User: The target is a ribbon-helix-helix domain-containing protein from Bacilli.

Target sequence: MKKRINVYIPEALHNDIKDYLVDNQEFKTISEMVSVLLRRYIDNEEVLEESKIAQIEKDLKATNRHSRILMQQMTTLLKKQDAVPTDLYKDSYFYKKAVEIIDDDFKNKKMNHKPVEDRKENKQTTDDIFKNIYG

Starting minibinder: GPSEEEQREMREEAKRVVAEAKAKGVNRQLQIQLTYLSLMLQATDDPDIAAILMQAMEQTMAQLRRQIAAS

Here is the predicted structure of the unmutated complex.
């Protein structure tokens, strides 16, 4: 059973539809085109619009939470084996260095190729312990 | 436990995955996580710790690759 609908569309879109039907033989009528394309959009739209956006947000939140948990689990494991001296992953040399590497890749190392000013590393006892970590 | 060659190959692969993720602006948090694990892998002499780290790195790279493919 077919149902009639009435819609208003921008004149530019109406003209583009007419040109498309003339230039392409995929659809013979506007009615056929609308029926087929709306079916495709509805089937994709329910999957793409709601689940795609919602799934992306859910995946990002889950990824960030799982990332923090994993890093804490590794820090805790390595601390029990005396491979890391800190309780919290964010306090570890490995985390701080990783953040520096990721954020500093555009060659802030040009500004660091000079000898580092000397007085600033008093808190670097942990870094001194792990100097052999640089490969 | 993993051989030194396998560990080195893992660290090099992690660098390539991070570089691709960074170029595409994909998931800074996982870039940090993978780099963090790679630094720990380089620092450890314990083969049991190295195995655990490599498994976590493989999992992290799989996550990054999926997001890169979707970007």

Model: Every structure and binding outcome here comes from computational prediction, with nothing measured.

User: What does L37F do to the binder?

Model: L37F makes it a far poorer predicted binder. Leu37, in the binder's second helix, rests against target Leu70, whereas the mutant cannot be placed reliably. The ring may be too bulky for that spot. The starting sequence remains the working design.

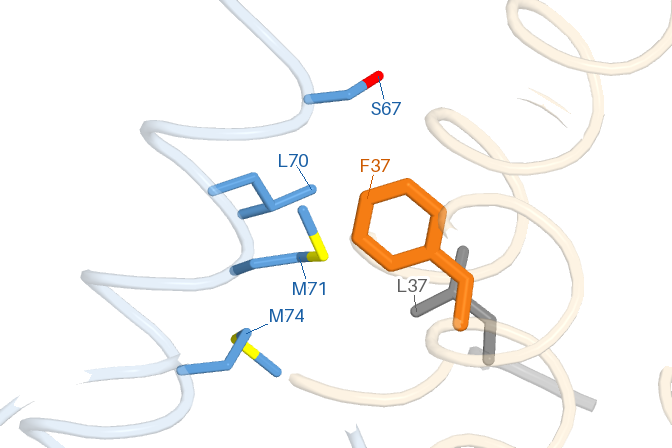
L37F beside target Leu70 and Met74, with the old side chain gray, the new one orange and target residues blue. In every panel, a dashed line is a polar contact in that particular model; a bond that most other predictions lack is treated as absent in the text.

User: And A43E?

Model: Predicted binding is improved, and A43E enters the working design. Both alanine and glutamate at this second-helix position touch target Phe94. A longer side chain may cover the ring better, though the contacts alone do not explain the gain.

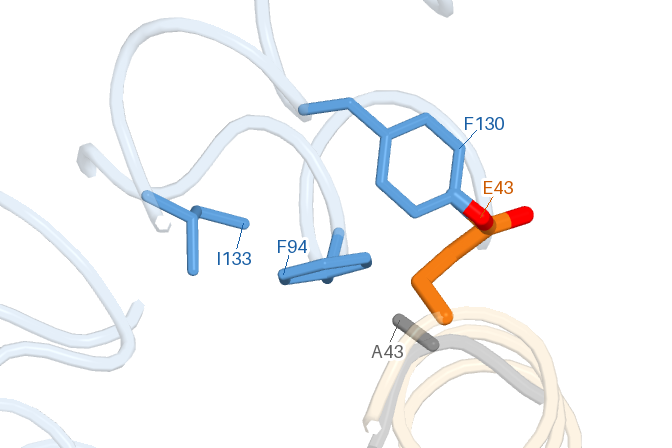
A43E with target Phe94, Phe130 and Ile133.

User: What about R28Q, Q29S, Q31E and E43D together?

Model: Predicted affinity falls sharply, so none is kept. In the working design's second helix, Arg28 forms a salt bridge with target Asp103, Gln29 hydrogen-bonds to target Ser67, and Gln31 and Glu43 touch target Ile102 and Phe94, respectively. The variant has no dependable bound structure, and this step cannot separate the four effects.

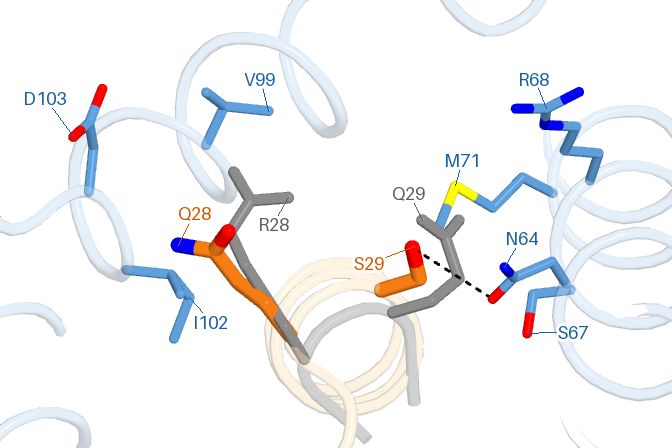
R28Q and Q29S near target Asn64, Ser67 and Asp103.

User: Suppose the charge is reversed with E43R?

Model: Predicted binding is essentially unchanged. Arginine lies against target Phe94 as glutamate does, and binder Leu39 picks up target Ile133. That suggests side-chain length matters more than charge here. The working design keeps Glu43.

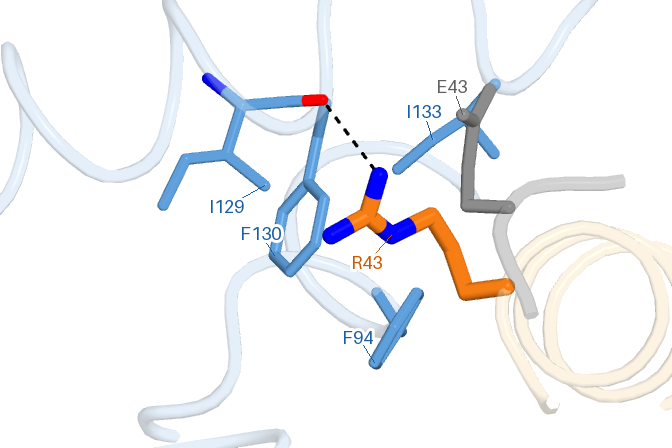
E43R alongside target Phe94 and Ile133.

User: How does I52V fare?

Model: It performs about equally in silico and is not adopted. Ile52, in the binder's third helix, touches target Met74 and Leu77, while the shorter valine reaches only Met74. The Leu77 contact appears dispensable at this position.

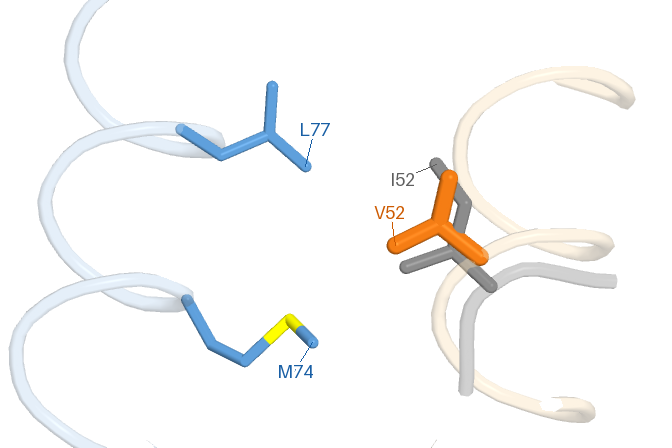
I52V with target Met74 and Leu77.

User: What happens with Q29D, L30M, L37Y and L39K?

Model: Predicted binding is greatly reduced, and the working design stands. The mutations replace binder Gln29, which bonds to target Ser67, and three second-helix leucines: Leu30 against target Thr63, Leu37 against target Leu70 and Met74, and Leu39 against target Lys97, Ala98 and Ile101. Added charge or bulk could disturb this packing, but no trustworthy complex emerges to show how.

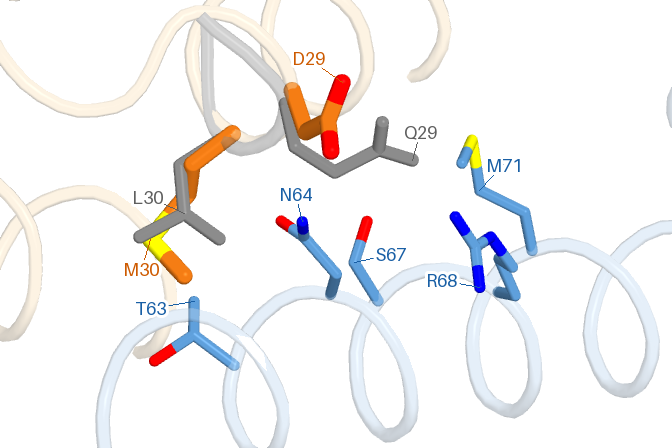
Q29D and L30M overlaid on the earlier design's pose, near target Thr63, Asn64 and Ser67.

User: And Q29R, Q33E, M40W and Q67M?

Model: This set underperforms badly in silico and is dropped. Beforehand, binder Gln29 and Gln33 both hydrogen-bond to target Ser67, binder Met40 nestles among target Met74, Leu78 and Phe94, and binder Gln67 grazes target Thr63. Afterward, the binder's placement is uncertain. Lost hydrogen bonds or crowding by tryptophan are plausible causes, with neither isolated.

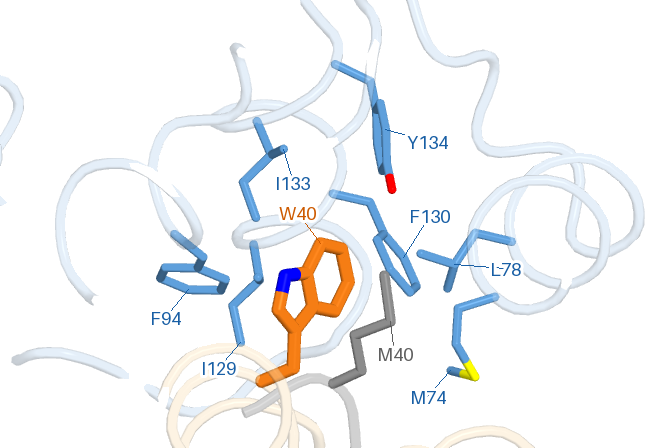
M40W among target Met74, Leu78 and Phe94.

User: What does Q29S do alone?

Model: Predicted affinity falls steeply, so the binder keeps Gln29. That glutamine lies against target Asn64 and Ser67 and hydrogen-bonds to the latter. Serine, which yields no convincing complex, is also polar but probably too short to do the same. This mutation could by itself account for the earlier loss with R28Q, Q31E and E43D, though those are not thereby shown to be harmless.

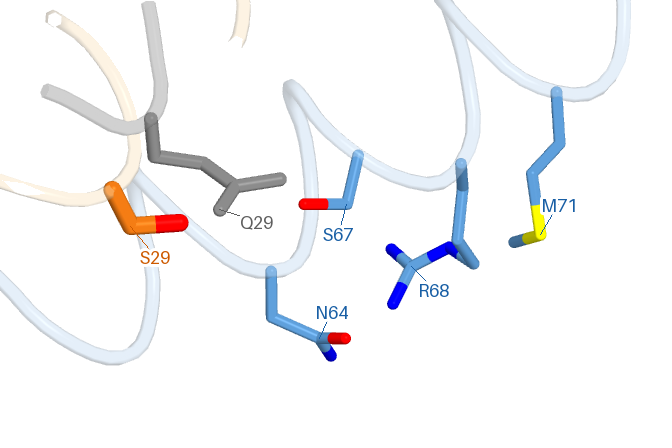
Q29S beside target Asn64, Ser67 and Arg68.

User: How about I49N?

Model: Predicted affinity holds roughly steady. Ile49, in the binder's third helix, touches target Leu78 and Gln81. Asparagine keeps the first contact and hydrogen-bonds to Gln81, apparently an even trade of packing for a polar interaction. The working design retains isoleucine.

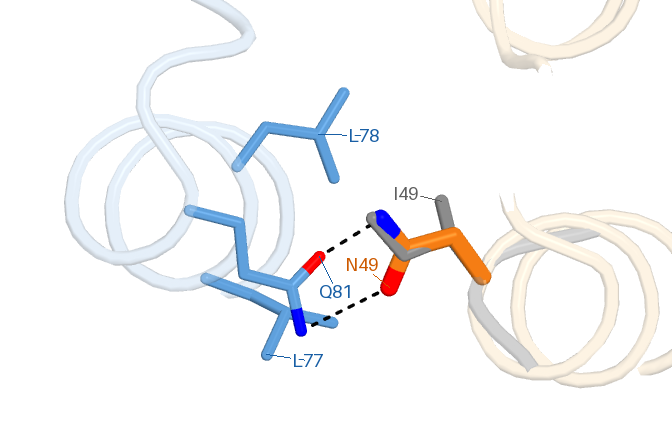
I49N near target Leu78 and Gln81, with the old binder overlaid on the new pose.

User: What comes of R28Q, L39R, L53F and A56Q?

Model: The result is a much poorer predicted binder, which is set aside. It gives up the arginine that pairs with target Asp103 and puts a positive charge where binder Leu39 meets target Lys97, Ala98 and Ile101. It also enlarges binder Leu53 and Ala56, both near target Met74. Repulsion and crowding are possible, but the new contacts cannot be modelled with confidence.

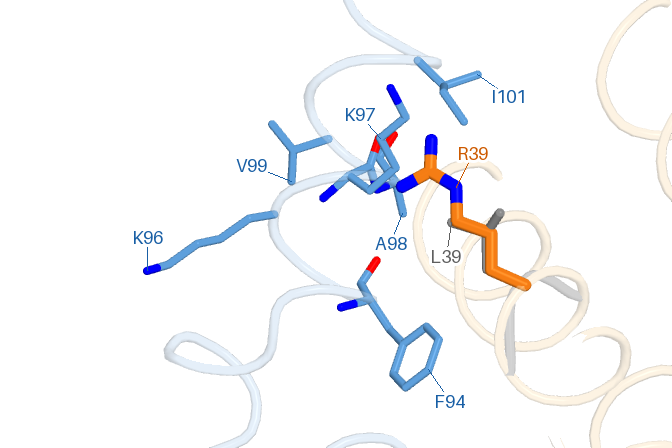
L39R superimposed on the earlier design's pose, near target Lys97, Ala98 and Ile101.

User: And Q67M by itself?

Model: Predicted affinity rises, and Q67M joins the working design. Gln67, late in the binder's third helix, only brushes target Thr63, whereas methionine settles against it. Its flexible, nonpolar chain plausibly suits the threonine's methyl group. The earlier loss in a set containing Q67M therefore probably comes from its companions.

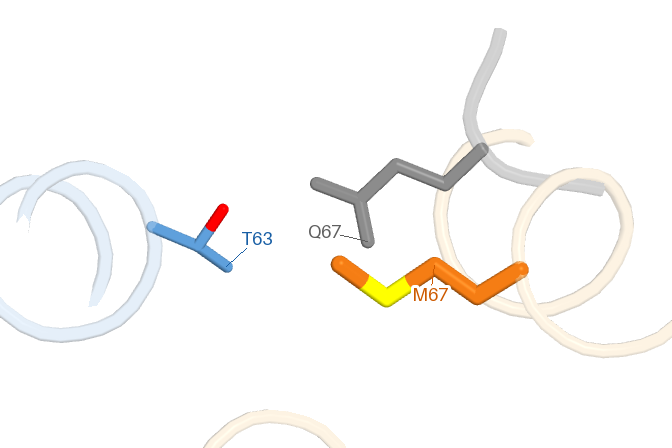
Q67M next to target Thr63.

User: What about K22L, L37W, M40W and Q63N?

Model: Predicted binding is severely reduced, and none is carried forward. Lys22, in the binder's first helix, donates a hydrogen bond to the backbone of target Ile102, which a leucine side chain cannot do. Binder Leu37 meets target Leu70, binder Met40 meets target Leu78 and Phe94, and binder Gln63 skims target Thr63. The variant finds no credible placement. Two tryptophans may overfill the interface, in keeping with L37F.

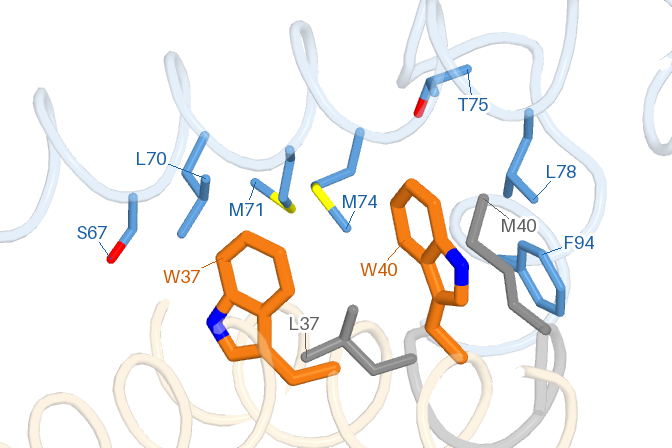
M40W and L37W with target Leu70, Met74, Leu78 and Phe94.

User: How do R11Q, K22E, T35L and Q42Y compare?

Model: They underperform in silico, leaving the working design as it is. Binder Leu35 keeps threonine's contacts with target Ala98, Ile101 and Ile102 and adds Phe130. Binder Tyr42 and, faintly, Gln11 newly reach target Tyr134. However, binder Glu22 loses the bond to target Ile102 and, despite new bonds to target Lys109 and Thr126, sits near target Asp105. Binder Leu39 also loses target Ile101. Repulsion between the two acids and the lost contacts may outweigh the additions.

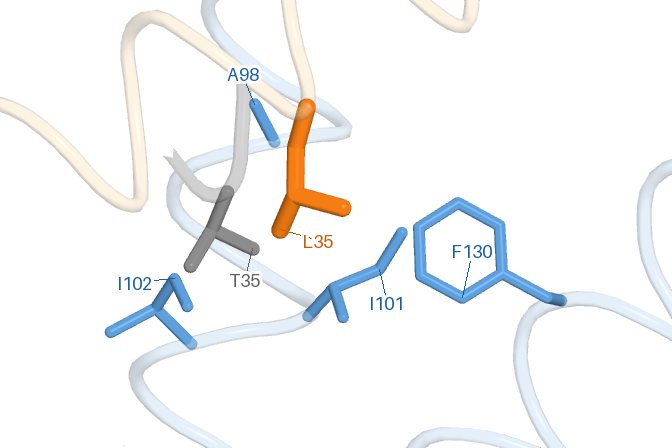
T35L among target Ala98, Ile101, Ile102 and Phe130.

User: What follows from Q33A, Y36M, D45K and I52R?

Model: This combination outperforms the working design in silico and replaces it. In the binder's second helix, Ala33 keeps only target Met71, giving up Leu70 and the Ser67 hydrogen bond. Binder Met36 loses tyrosine's hydrogen bonds to target Met71 and Thr75 and its contact with Met74, but still sits against Met71, Phe94 and Tyr95. Binder Arg52 keeps target Met74 but not Leu77, and loop position 45 makes no lasting contact either way.

Elsewhere, binder Asn27 and Gln29 gain hydrogen bonds to target Asn64, Gln29 packs less against target Ser67, and binder Leu37 shifts from target Leu70 to Met74. Smaller nonpolar side chains may let the helix seat better, but no single mutation can be credited.

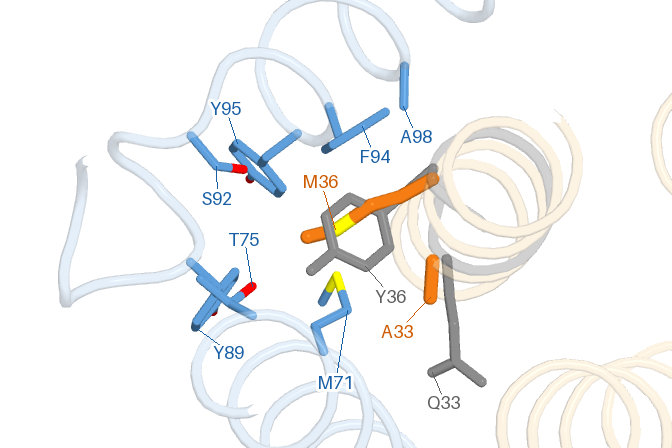
Y36M and Q33A near target Met71, Thr75, Phe94 and Tyr95.

User: And K22R?

Model: Predicted binding stays about the same, so lysine remains. Binder Lys22 bonds to the backbone of target Ile102 and now pairs with target Asp104. Arginine trades that salt bridge for an extra backbone bond to target Ile101 and packing against Ile102, changes that seem to cancel.

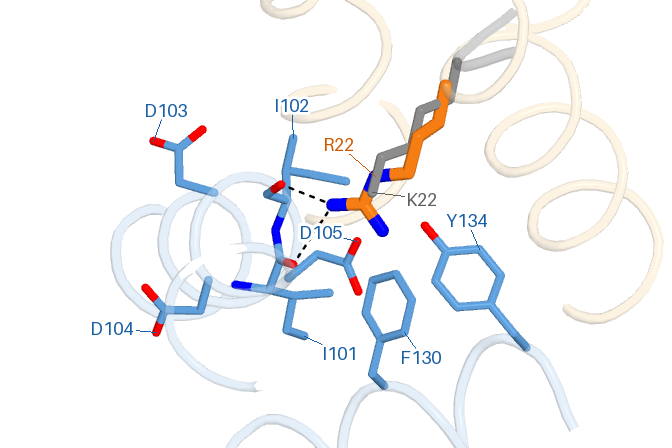
K22R beside target Ile101, Ile102 and Asp104.

User: What do L39H, I49V, A56I and Q59N do?

Model: They give a far poorer predicted binder and are not kept. Binder Leu39 normally fits among target Phe94, Lys97, Ala98 and Ile101, where histidine may be too polar. In the binder's third helix, Ile49 touches target Leu77 and Gln81, Ala56 touches target Leu70, and Gln59 grazes target His66 and Leu70. Without a reliable structure for the variant, the cause stays unresolved.

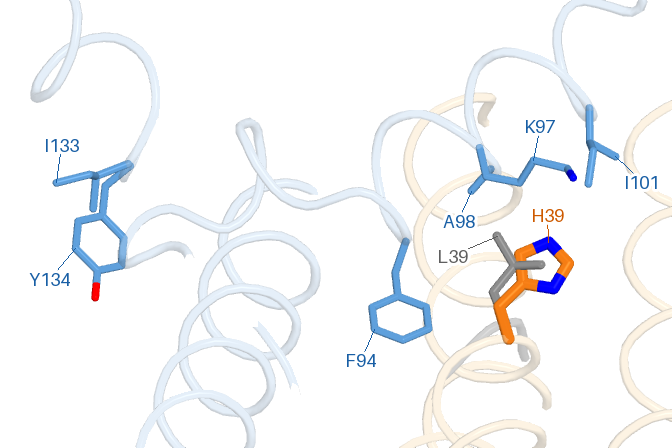
L39H with target Phe94, Lys97, Ala98 and Ile101.

User: Which design comes out best overall?

Model: The one carrying Q33A, Y36M, A43E, D45K, I52R and Q67M. It is a far better predicted binder than the start, with a confidently modelled interface.

Final sequence: GPSEEEQREMREEAKRVVAEAKAKGVNRQLQIALTMLSLMLQETKDPDIAARLMQAMEQTMAQLRRMIAAS

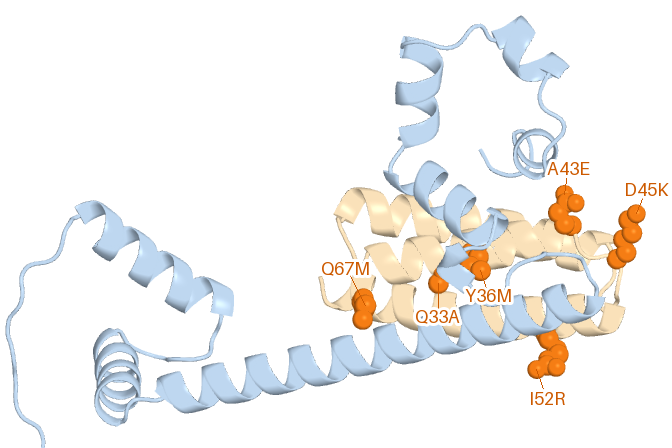
The final complex, with the target pale blue, the binder pale orange and side chains that differ from the start as orange spheres.

User: What does this target want from a binder?

Model: The predictions favor a largely nonpolar face on the binder's second helix. Ile32, Ala33, Thr35, Met36, Leu37, Leu39 and Met40 cover the target surface around Met71, Met74, Phe94, Tyr95 and Ile102. Polar contacts border it: binder Gln29 reaches target Asn64 and Ser67, binder Arg28 pairs with target Asp103, and lysine or arginine at binder position 22 bonds to the target backbone.

They also favor methionine at binder position 67 and a long side chain of either charge at 43, while 49 and 52 tolerate some change. They most clearly disfavor serine at 29 and phenylalanine at 37. Tryptophan at 40 and charged or polar residues at 39 also look risky, though that evidence comes only from combined mutations.